The target is BolA, a cell division protein from the bacterial family Erwiniaceae. The site considered here is largely helical, with neighbouring loops, and mixes lysines and polar residues with exposed hydrophobic side chains. The binder is a 117-residue nanobody.

Target sequence: MKDSEIKKLLITSLPLEKVYVSSDSSNYFKIIAVGKIFSKLNYVQKQQLIYKQLAKYISNNTIHAISIKTYTPEEWSSNKEIGNF

Starting nanobody: DVQLVESGGGVVQPGGSLRLSCVASGYTISGSILGWYRQAPGKEREKVAHILDSDVISYADSAKGRFTISRDESKNTVYLQMNSLRPEDTAAYYCRALNLLSLPEYWGQGTLVTVSS

In silico complex, binder last:
Amino acid sequence: MKDSEIKKLLITSLPLEKVYVSSDSSNYFKIIAVGKIFSKLNYVQKQQLIYKQLAKYISNNTIHAISIKTYTPEEWSSNKEIGNF
Amino acid sequence: DVQLVESGGGVVQPGGSLRLSCVASGYTISGSILGWYRQAPGKEREKVAHILDSDVISYADSAKGRFTISRDESKNTVYLQMNSLRPEDTAAYYCRALNLLSLPEYWGQGTLVTVSS
């Protein structure tokens, strides 16, 4: 599964402002999701929301592993290191 | 148990307006991401708009400035006001609800929108 396909799926499925996807191999994906919705969720809820959208592809081995980081737009804009995407 | 029923579709000329409604039953819309999606023949289903509350609203680029999503919790209903309609807006429009607590997802049966002269 390509990085761009994961990005499209998440932006289509959830009210997110930005999504960044990168991978070191075809098996492991790093996901950054930026959205106002994350100010309304705890850590576990943030992870489960993103995982739910991808669970089908994880279970059929199209995706082997994911790493998820979530930010509100305010958190995103105030962290200089995040801008590397 | 849970049912989402869309209405308000129809045939309209370019530049016209329609208001879609999605009424939920067996399900209270509070605490859910509500959304409108559309699918034209031979195309993938695409996002039109999402709403959680007044602070969390999202539109597809194709909908910005023309469409407005809103909700009325007293009527258990989500709306899509569609203005300045174009032929490329022709599609079946579907309502979606995603509950944030348990994460079940519900879809309506769809309502047809045709924009043609």
């Amino acid at each position: 599964m390509k990085d761009s396909e994961i990005k499209k799926l998440l932006i289509t499925s959830l009210p997110l402002e930005k999504v960044y996807v990168s991978s070191d191999s075809s098996n492991y994906f790093k996901i950054i999701a930026v959205g106002k919705i994350f100010s309304k969720l705890n850590y576990v809820q943030k992870q489960q929301l993103i995982y739910k959208q991808l669970a089908k592809y994880i279970s059929n081995n199209t995706i082997h592993a994911i790493s998820i980081k979530t930010y509100t737009p305010e958190e995103w804009s105030s962290n200089k290191e995040i801008g590397n995407f | 148990d849970v049912q989402l029923v869309e209405s308000g579709g129809g045939v309209v000329q370019p530049g016209g307006s329609l208001r879609l409604s999605c009424v939920a039953s067996g399900y209270t819309i509070s605490g859910s991401i509500l959304g409108w999606y559309r699918q034209a023949p031979g195309k993938e289903r695409e996002k039109v708009a999402h709403i959680l509350d007044s602070d969390v609203i999202s539109y597809a680029d194709s909908a910005k400035g023309r469409f407005t999503i809103s909700r009325d919790e007293s009527k258990n209903t989500v709306y899509l006001q569609m203005n300045s309609l174009r032929p490329e807006d022709t599609a079946a429009y579907y309502c979606r609800a995603l509950n944030l607590l348990s994460l079940p997802e519900y879809w309506g049966q769809g309502t047809l929108v045709t924009v043609s002269s």

All structures and outcomes below are computed predictions, and none has been checked in the laboratory. Residues are numbered sequentially along each chain, without an antibody numbering scheme.

At the start, the nanobody's framework meets the target around Lys8 and Thr12. Its CDR1 and CDR2 loops cover the region of target Pro15, Ile37 and Lys40, while CDR3 reaches target Gln48, Leu49 and Lys52. Each round alters the current lead, the best nanobody so far.

## Round 1: Leu103

In CDR3, Leu103 rests against target Gln48 and Lys52, and its backbone hydrogen-bonds to that lysine. What happens with histidine in place of Leu103?

Result: The substitution is expected to reduce affinity, so leucine stays. No reliable bound arrangement emerges, though a polar ring may be a poor match for the hydrocarbon portions of these target side chains.

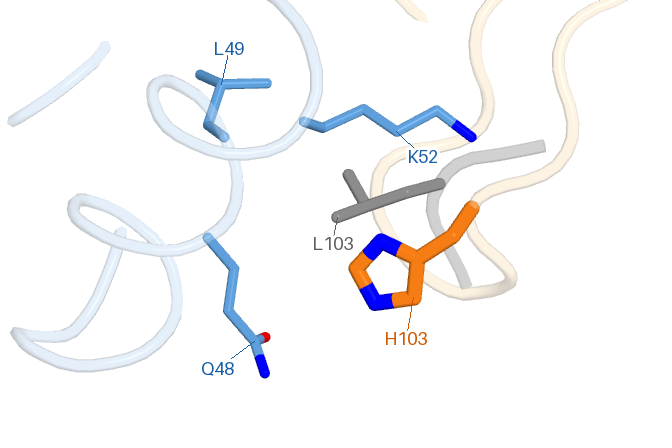
Histidine (orange) in place of Leu103 (gray), overlaid on the earlier design's pose beside target Gln48, Leu49 and Lys52 (blue). Each close-up shows one of several predicted models, with close polar atoms joined by dashes; only those that persist from model to model count as bonds in the text.

## Round 2: Val56 and Leu100

Val56 in CDR2 sits among target Pro15, Lys36, Ile37 and Lys40, while Leu100 in CDR3 touches target Leu49. How does the design fare with isoleucine in place of each?

Result: The pair is expected to enhance affinity and is carried forward. Ile56 keeps valine's partners, and Ile100 meets target Leu41. Binder Leu101 now reaches target Gln45, and binder Leu103 reaches target Leu49. The binder's His50 trades contact with target Pro15 for a hydrogen bond to the Thr12 backbone, and its Asp55 loses a salt bridge to target Lys40. Better hydrophobic packing is a plausible cause, but neither substitution can be credited alone.

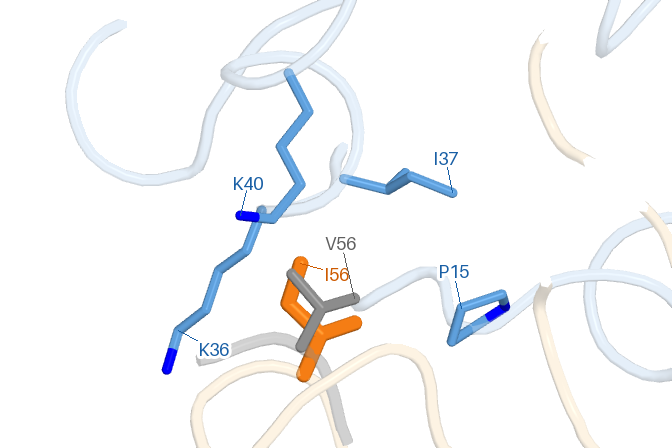
Isoleucine in place of Val56, with target Pro15, Lys36, Ile37 and Lys40.

## Round 3: Ile33

Ile33 in CDR1 lies against target Pro15 and Ile37. Does leucine in place of Ile33, the same size but differently branched, make a difference?

Result: Affinity is expected to rise, and this becomes the current lead. Leu33 touches target Leu14 and Pro15, while binder Ile100 takes over target Ile37. Binder His50 loses its bond to target Thr12. Branching farther from the backbone probably fits this hydrophobic target loop better.

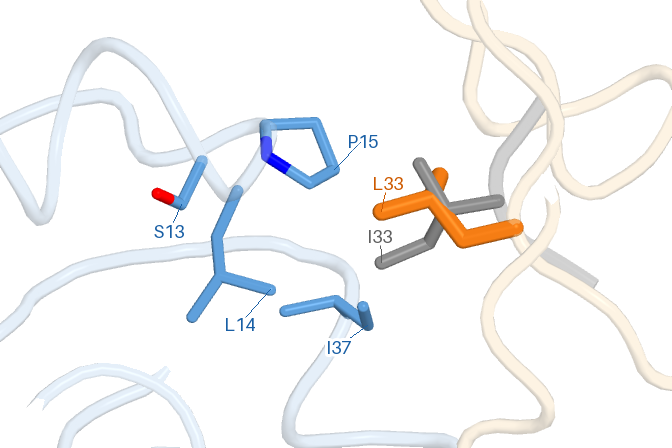
Leucine in place of Ile33, with target Ser13, Leu14, Pro15 and Ile37.

## Round 4: Leu103

Leu103 of CDR3 now spans target Gln48, Leu49 and Lys52. What does valine in place of Leu103 do?

Result: It is expected to reduce affinity sharply and is dropped. Of the three target residues, Val103 touches only Lys52. With one carbon fewer, it seems unable to reach across the helix surface.

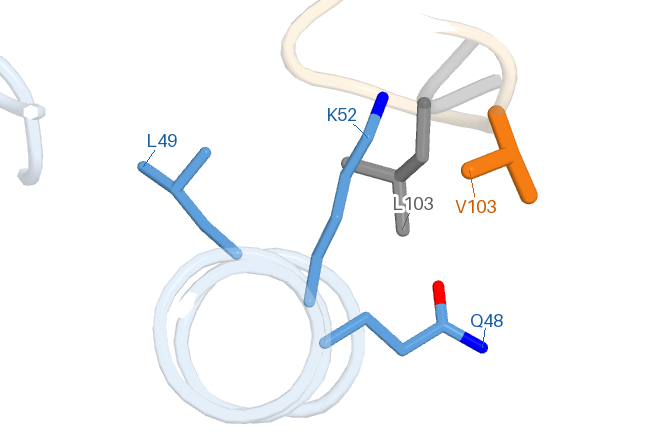
Valine in place of Leu103, with target Gln48, Leu49 and Lys52.

## Round 5: Leu103

Isoleucine matches the size of the leucine that covers target Gln48, Leu49 and Lys52. What about isoleucine in place of Leu103?

Result: A large reduction in affinity is again expected, and leucine remains. Like valine, Ile103 keeps only target Lys52. Both branch next to the backbone, suggesting that this position needs leucine's shape as well as its hydrophobicity.

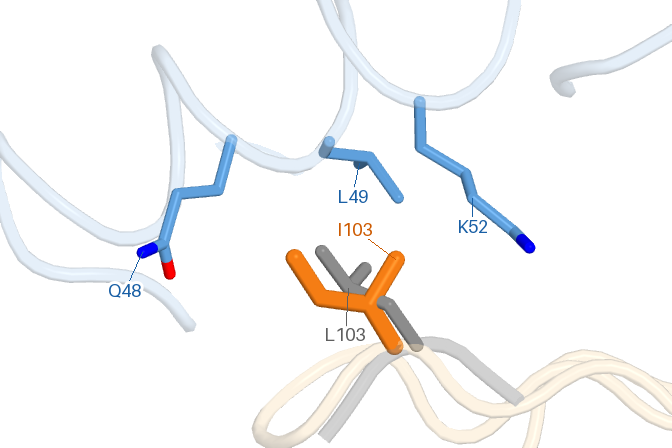
Isoleucine in place of Leu103, with target Gln48, Leu49 and Lys52.

## Round 6: Asp55

Asp55 in CDR2 grazes target Lys36. What follows when histidine in place of Asp55 removes its negative charge?

Result: Predicted affinity is about the same, and the current lead stands. His55 also just brushes target Lys36. Binder His50 regains its bond to the target Thr12 backbone, while binder Ile56 loses target Ile37. Position 55 appears too peripheral to matter much.

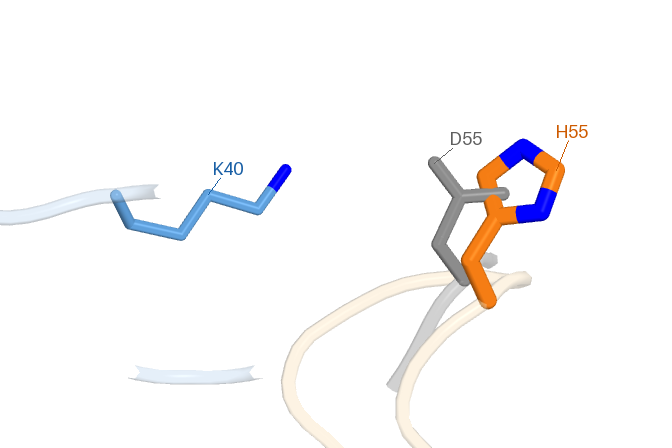
Histidine in place of Asp55, with target Lys40.

## Round 7: Arg96, Leu103 and Glu105

In CDR3, Arg96 hydrogen-bonds to target Gln53 and the Ser13 backbone, Leu103 covers target Gln48, Leu49 and Lys52, and Glu105 skims that lysine. What comes of combining asparagine in place of Arg96, isoleucine in place of Leu103 and tyrosine in place of Glu105?

Result: Together they are expected to reduce affinity greatly, and none is kept. Asn96 has no lasting contact, Tyr105 only grazes target Ser13 and Gln53, and Ile103 holds just target Lys52, by packing and a backbone hydrogen bond. Binder Asp55 recovers its salt bridge to target Lys40, but binder Ile100 loses target Ile37. Ile103 alone was very costly in round 5, so it could account for the outcome.

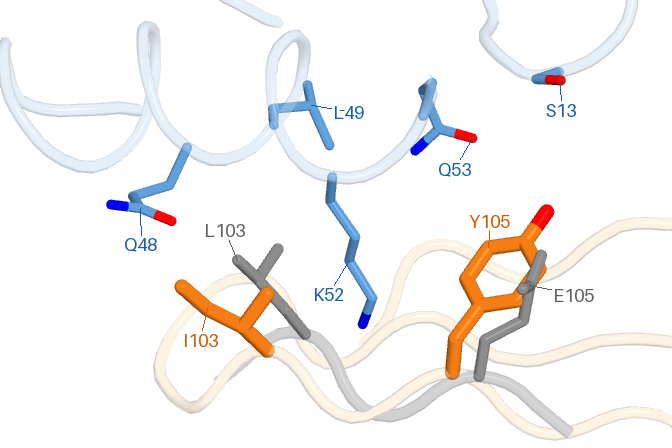
Isoleucine in place of Leu103 and tyrosine in place of Glu105, with target Ser13, Gln48, Leu49, Lys52 and Gln53.

## Round 8: Leu98

Leu98 in CDR3 lightly touches target Leu14, Leu49 and Gln53. How does a broad aromatic ring, tryptophan in place of Leu98, suit this spot?

Result: Expected affinity falls steeply, so Leu98 stays. The variant cannot be placed on the target with confidence. There may be too little room for the ring, although no contacts are available to confirm this.

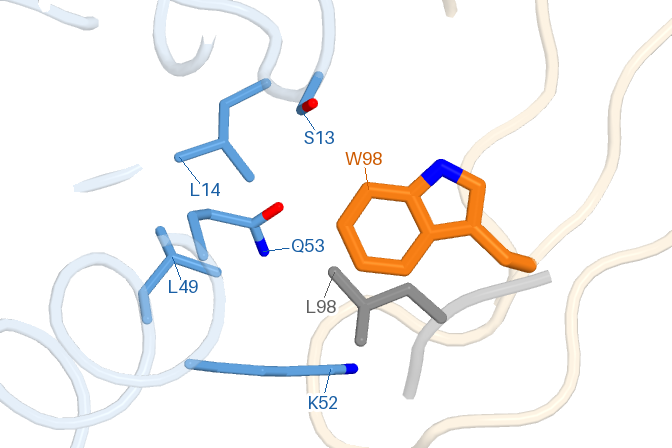
Tryptophan in place of Leu98, with target Ser13, Leu14, Leu49, Lys52 and Gln53.

## Round 9: Asp53

Asp53 in CDR2 forms a salt bridge with target Lys40. What is the effect of glutamate in place of Asp53, with the same charge on a longer chain?

Result: This is expected to reduce affinity and is set aside. Glu53 leans on target Lys40 without forming the salt bridge. Binder His50 and Ile56 change contacts just as in round 6, where the outcome was neutral, so a misplaced carboxylate is the likelier cause.

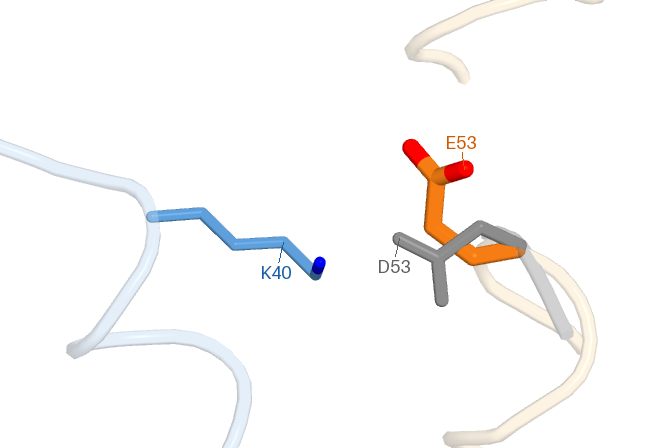
Glutamate in place of Asp53, with target Lys40.

## Round 10: Asp53

Leucine is roughly the shape of the aspartate paired with target Lys40, but nonpolar. How does leucine in place of Asp53 perform?

Result: A severe loss of affinity is predicted, and aspartate is retained. No dependable complex is modelled. Leucine cannot form a salt bridge, so both variants here point to a need for a precisely placed negative charge.

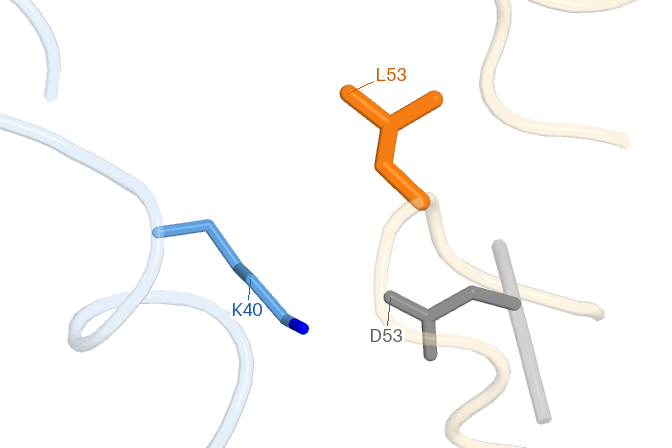
Leucine in place of Asp53, overlaid on the earlier design's pose beside target Lys40.

## Round 11: Asp55

Asp55 of CDR2 still makes glancing contact with target Lys36. Does a hydrophobic side chain, isoleucine in place of Asp55, change anything?

Result: Affinity is expected to stay about level, and the substitution is not adopted. Ile55 makes no persistent contact. Acidic, aromatic and aliphatic residues fare alike, suggesting that this position contributes little.

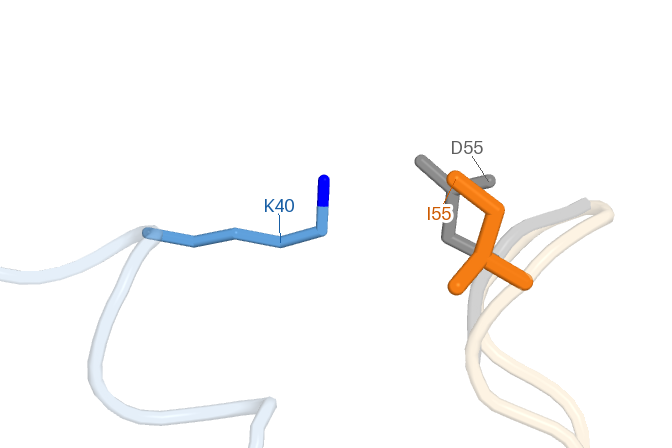
Isoleucine in place of Asp55, with target Lys40.

## Round 12: His50

His50 in CDR2 lies over target Ser13, Leu14 and Pro15. What happens with glutamine in place of His50?

Result: Glutamine is expected to enhance affinity and joins the current lead. Gln50 hydrogen-bonds to the target Ser13 backbone and touches Leu14. Lys47 of the binder's framework also gains hydrogen bonds to the backbone of target Ile11 and Leu14. A flexible amide probably satisfies this exposed backbone better than a rigid ring, and may give the lysine room.

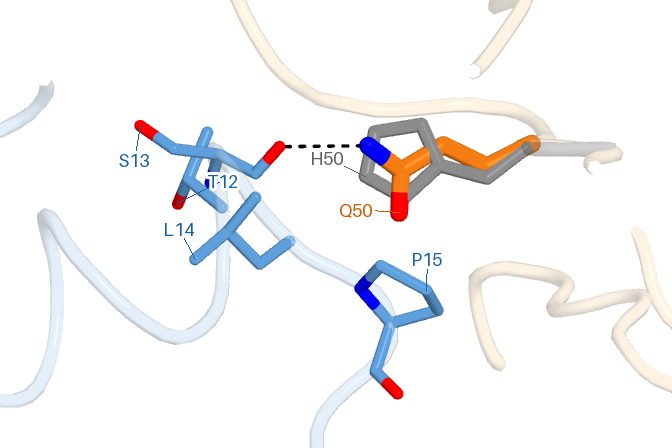
Glutamine in place of His50, with target Thr12, Ser13, Leu14 and Pro15.

## Round 13: Ser58, Asn99 and Leu101

Ser58 in CDR2 touches target Pro15. In CDR3, Asn99 has no regular partner and Leu101 meets target Gln45. What comes of aspartate in place of Ser58, histidine in place of Asn99 and isoleucine in place of Leu101?

Result: Enhanced affinity is expected, and all three are carried forward. Asp58 and Ile101 keep their predecessors' partners, His99 still has none, and binder Ile100 loses a contact with target Leu49. These contacts do not explain the gain or single out a substitution.

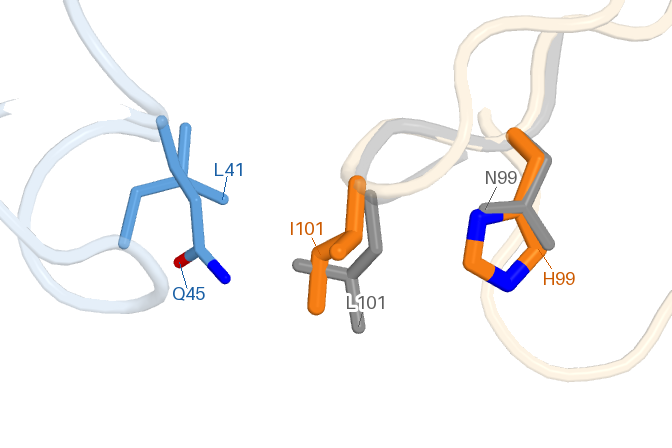
Isoleucine in place of Leu101 and histidine in place of Asn99, with target Leu41 and Gln45.

## Round 14: Ile56

Ile56 of CDR2 contacts target Pro15, Lys36, Ile37 and Lys40. How does the interface respond to tryptophan in place of Ile56?

Result: The change is expected to reduce affinity greatly and is discarded. Trp56 keeps only target Pro15 and Lys36. Binder Leu52 picks up target Lys40, but hydrogen bonds vanish between binder Lys47 and target Leu14, and between binder Leu103 and target Lys52. The bulky ring may shift the whole nanobody.

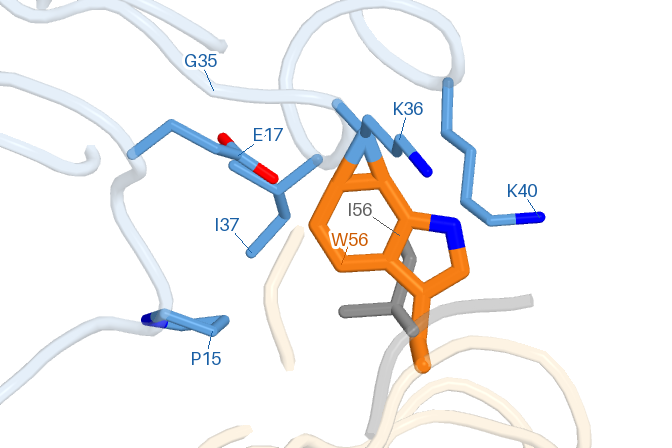
Tryptophan in place of Ile56, with target Pro15, Glu17, Gly35, Lys36, Ile37 and Lys40.

## Round 15: Leu98

Leu98 of CDR3 sits just within reach of target Leu14, Leu49, Lys52 and Gln53. What does a long, charged arginine in place of Leu98 do?

Result: Predicted affinity drops sharply, and leucine stays. As with tryptophan, no trustworthy binding geometry appears. Both results suggest limited space, and a positive charge near target leucines and a lysine may add to the cost.

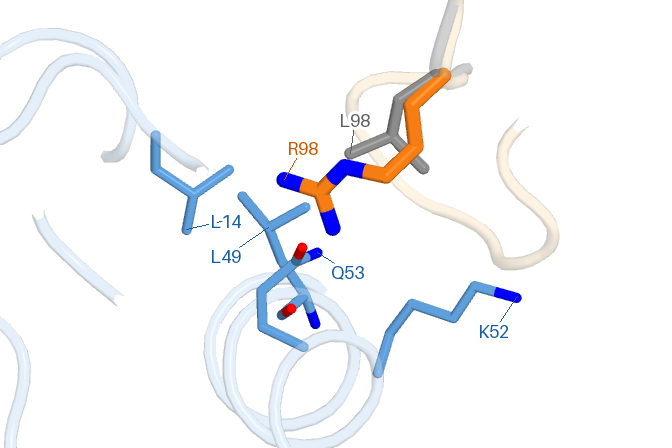
Arginine in place of Leu98, overlaid on the earlier design's pose beside target Leu14, Leu49, Lys52 and Gln53.

## Round 16: Arg96

Arg96 in CDR3 rests on target Ser13 and hydrogen-bonds to its backbone and to target Gln53. What is the effect of serine in place of Arg96?

Result: Affinity is expected to be essentially unchanged, and the current lead keeps arginine. Ser96 makes no stable contact, and binder Leu103 loses its backbone bond to target Lys52. The contacts do not explain this tolerance, though hydrogen bonds can add little when water offers equally good partners.

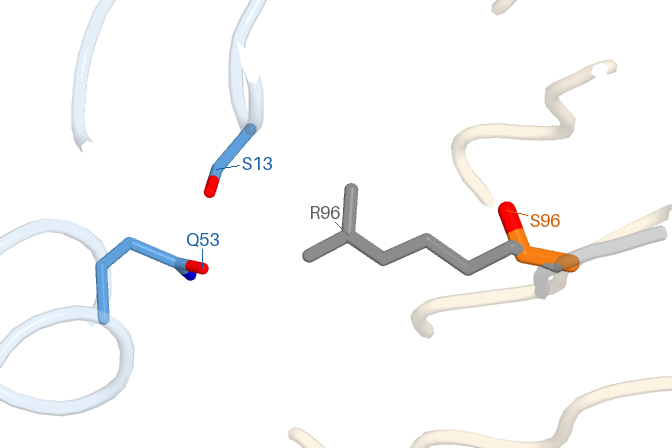
Serine in place of Arg96, with target Ser13 and Gln53.

## What the predictions favor

The best design is the one from round 13, with predicted affinity far above that of the start. Its new residues are Leu33, Gln50, Ile56, Asp58, His99, Ile100 and Ile101, and its interface is modelled with confidence.

Final nanobody: DVQLVESGGGVVQPGGSLRLSCVASGYTISGSLLGWYRQAPGKEREKVAQILDSDIIDYADSAKGRFTISRDESKNTVYLQMNSLRPEDTAAYYCRALHIISLPEYWGQGTLVTVSS

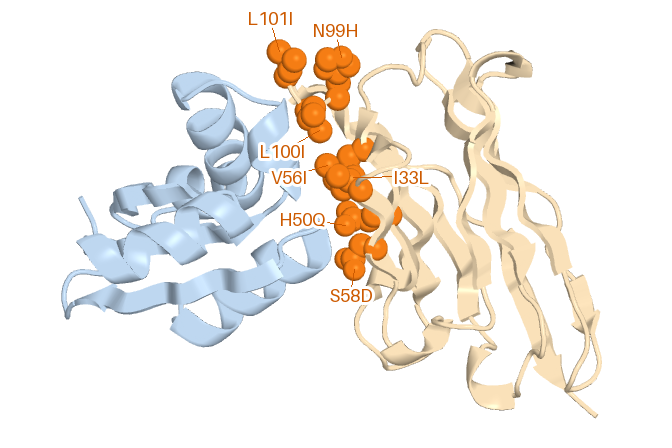
The final complex, with the target pale blue, the binder pale orange and side chains that differ from the start as orange spheres.

The predictions favor medium-sized aliphatic side chains of particular shapes. The binder's Leu33 covers target Leu14 and Pro15, its Ile56 lies among target Pro15, Lys36, Ile37 and Lys40, and its Leu103 spans target Gln48, Leu49 and Lys52. Binder Ile100 and Ile101 extend the packing to target Leu41 and Gln45, though their separate benefits are unknown.

Among polar groups, the predictions favor a short acid at binder position 53 for target Lys40, and glutamine at position 50 for the target Ser13 backbone. Framework Tyr37 and Lys47 also bond to target backbone, and framework Glu44 pairs with target Lys8, but these were never varied. Binder position 55 appears permissive, and position 96 tolerates serine.

The changes to avoid in the binder, by these predictions, are tryptophan at 56, large side chains at 98, a longer or uncharged residue at 53, and histidine, valine or isoleucine at 103.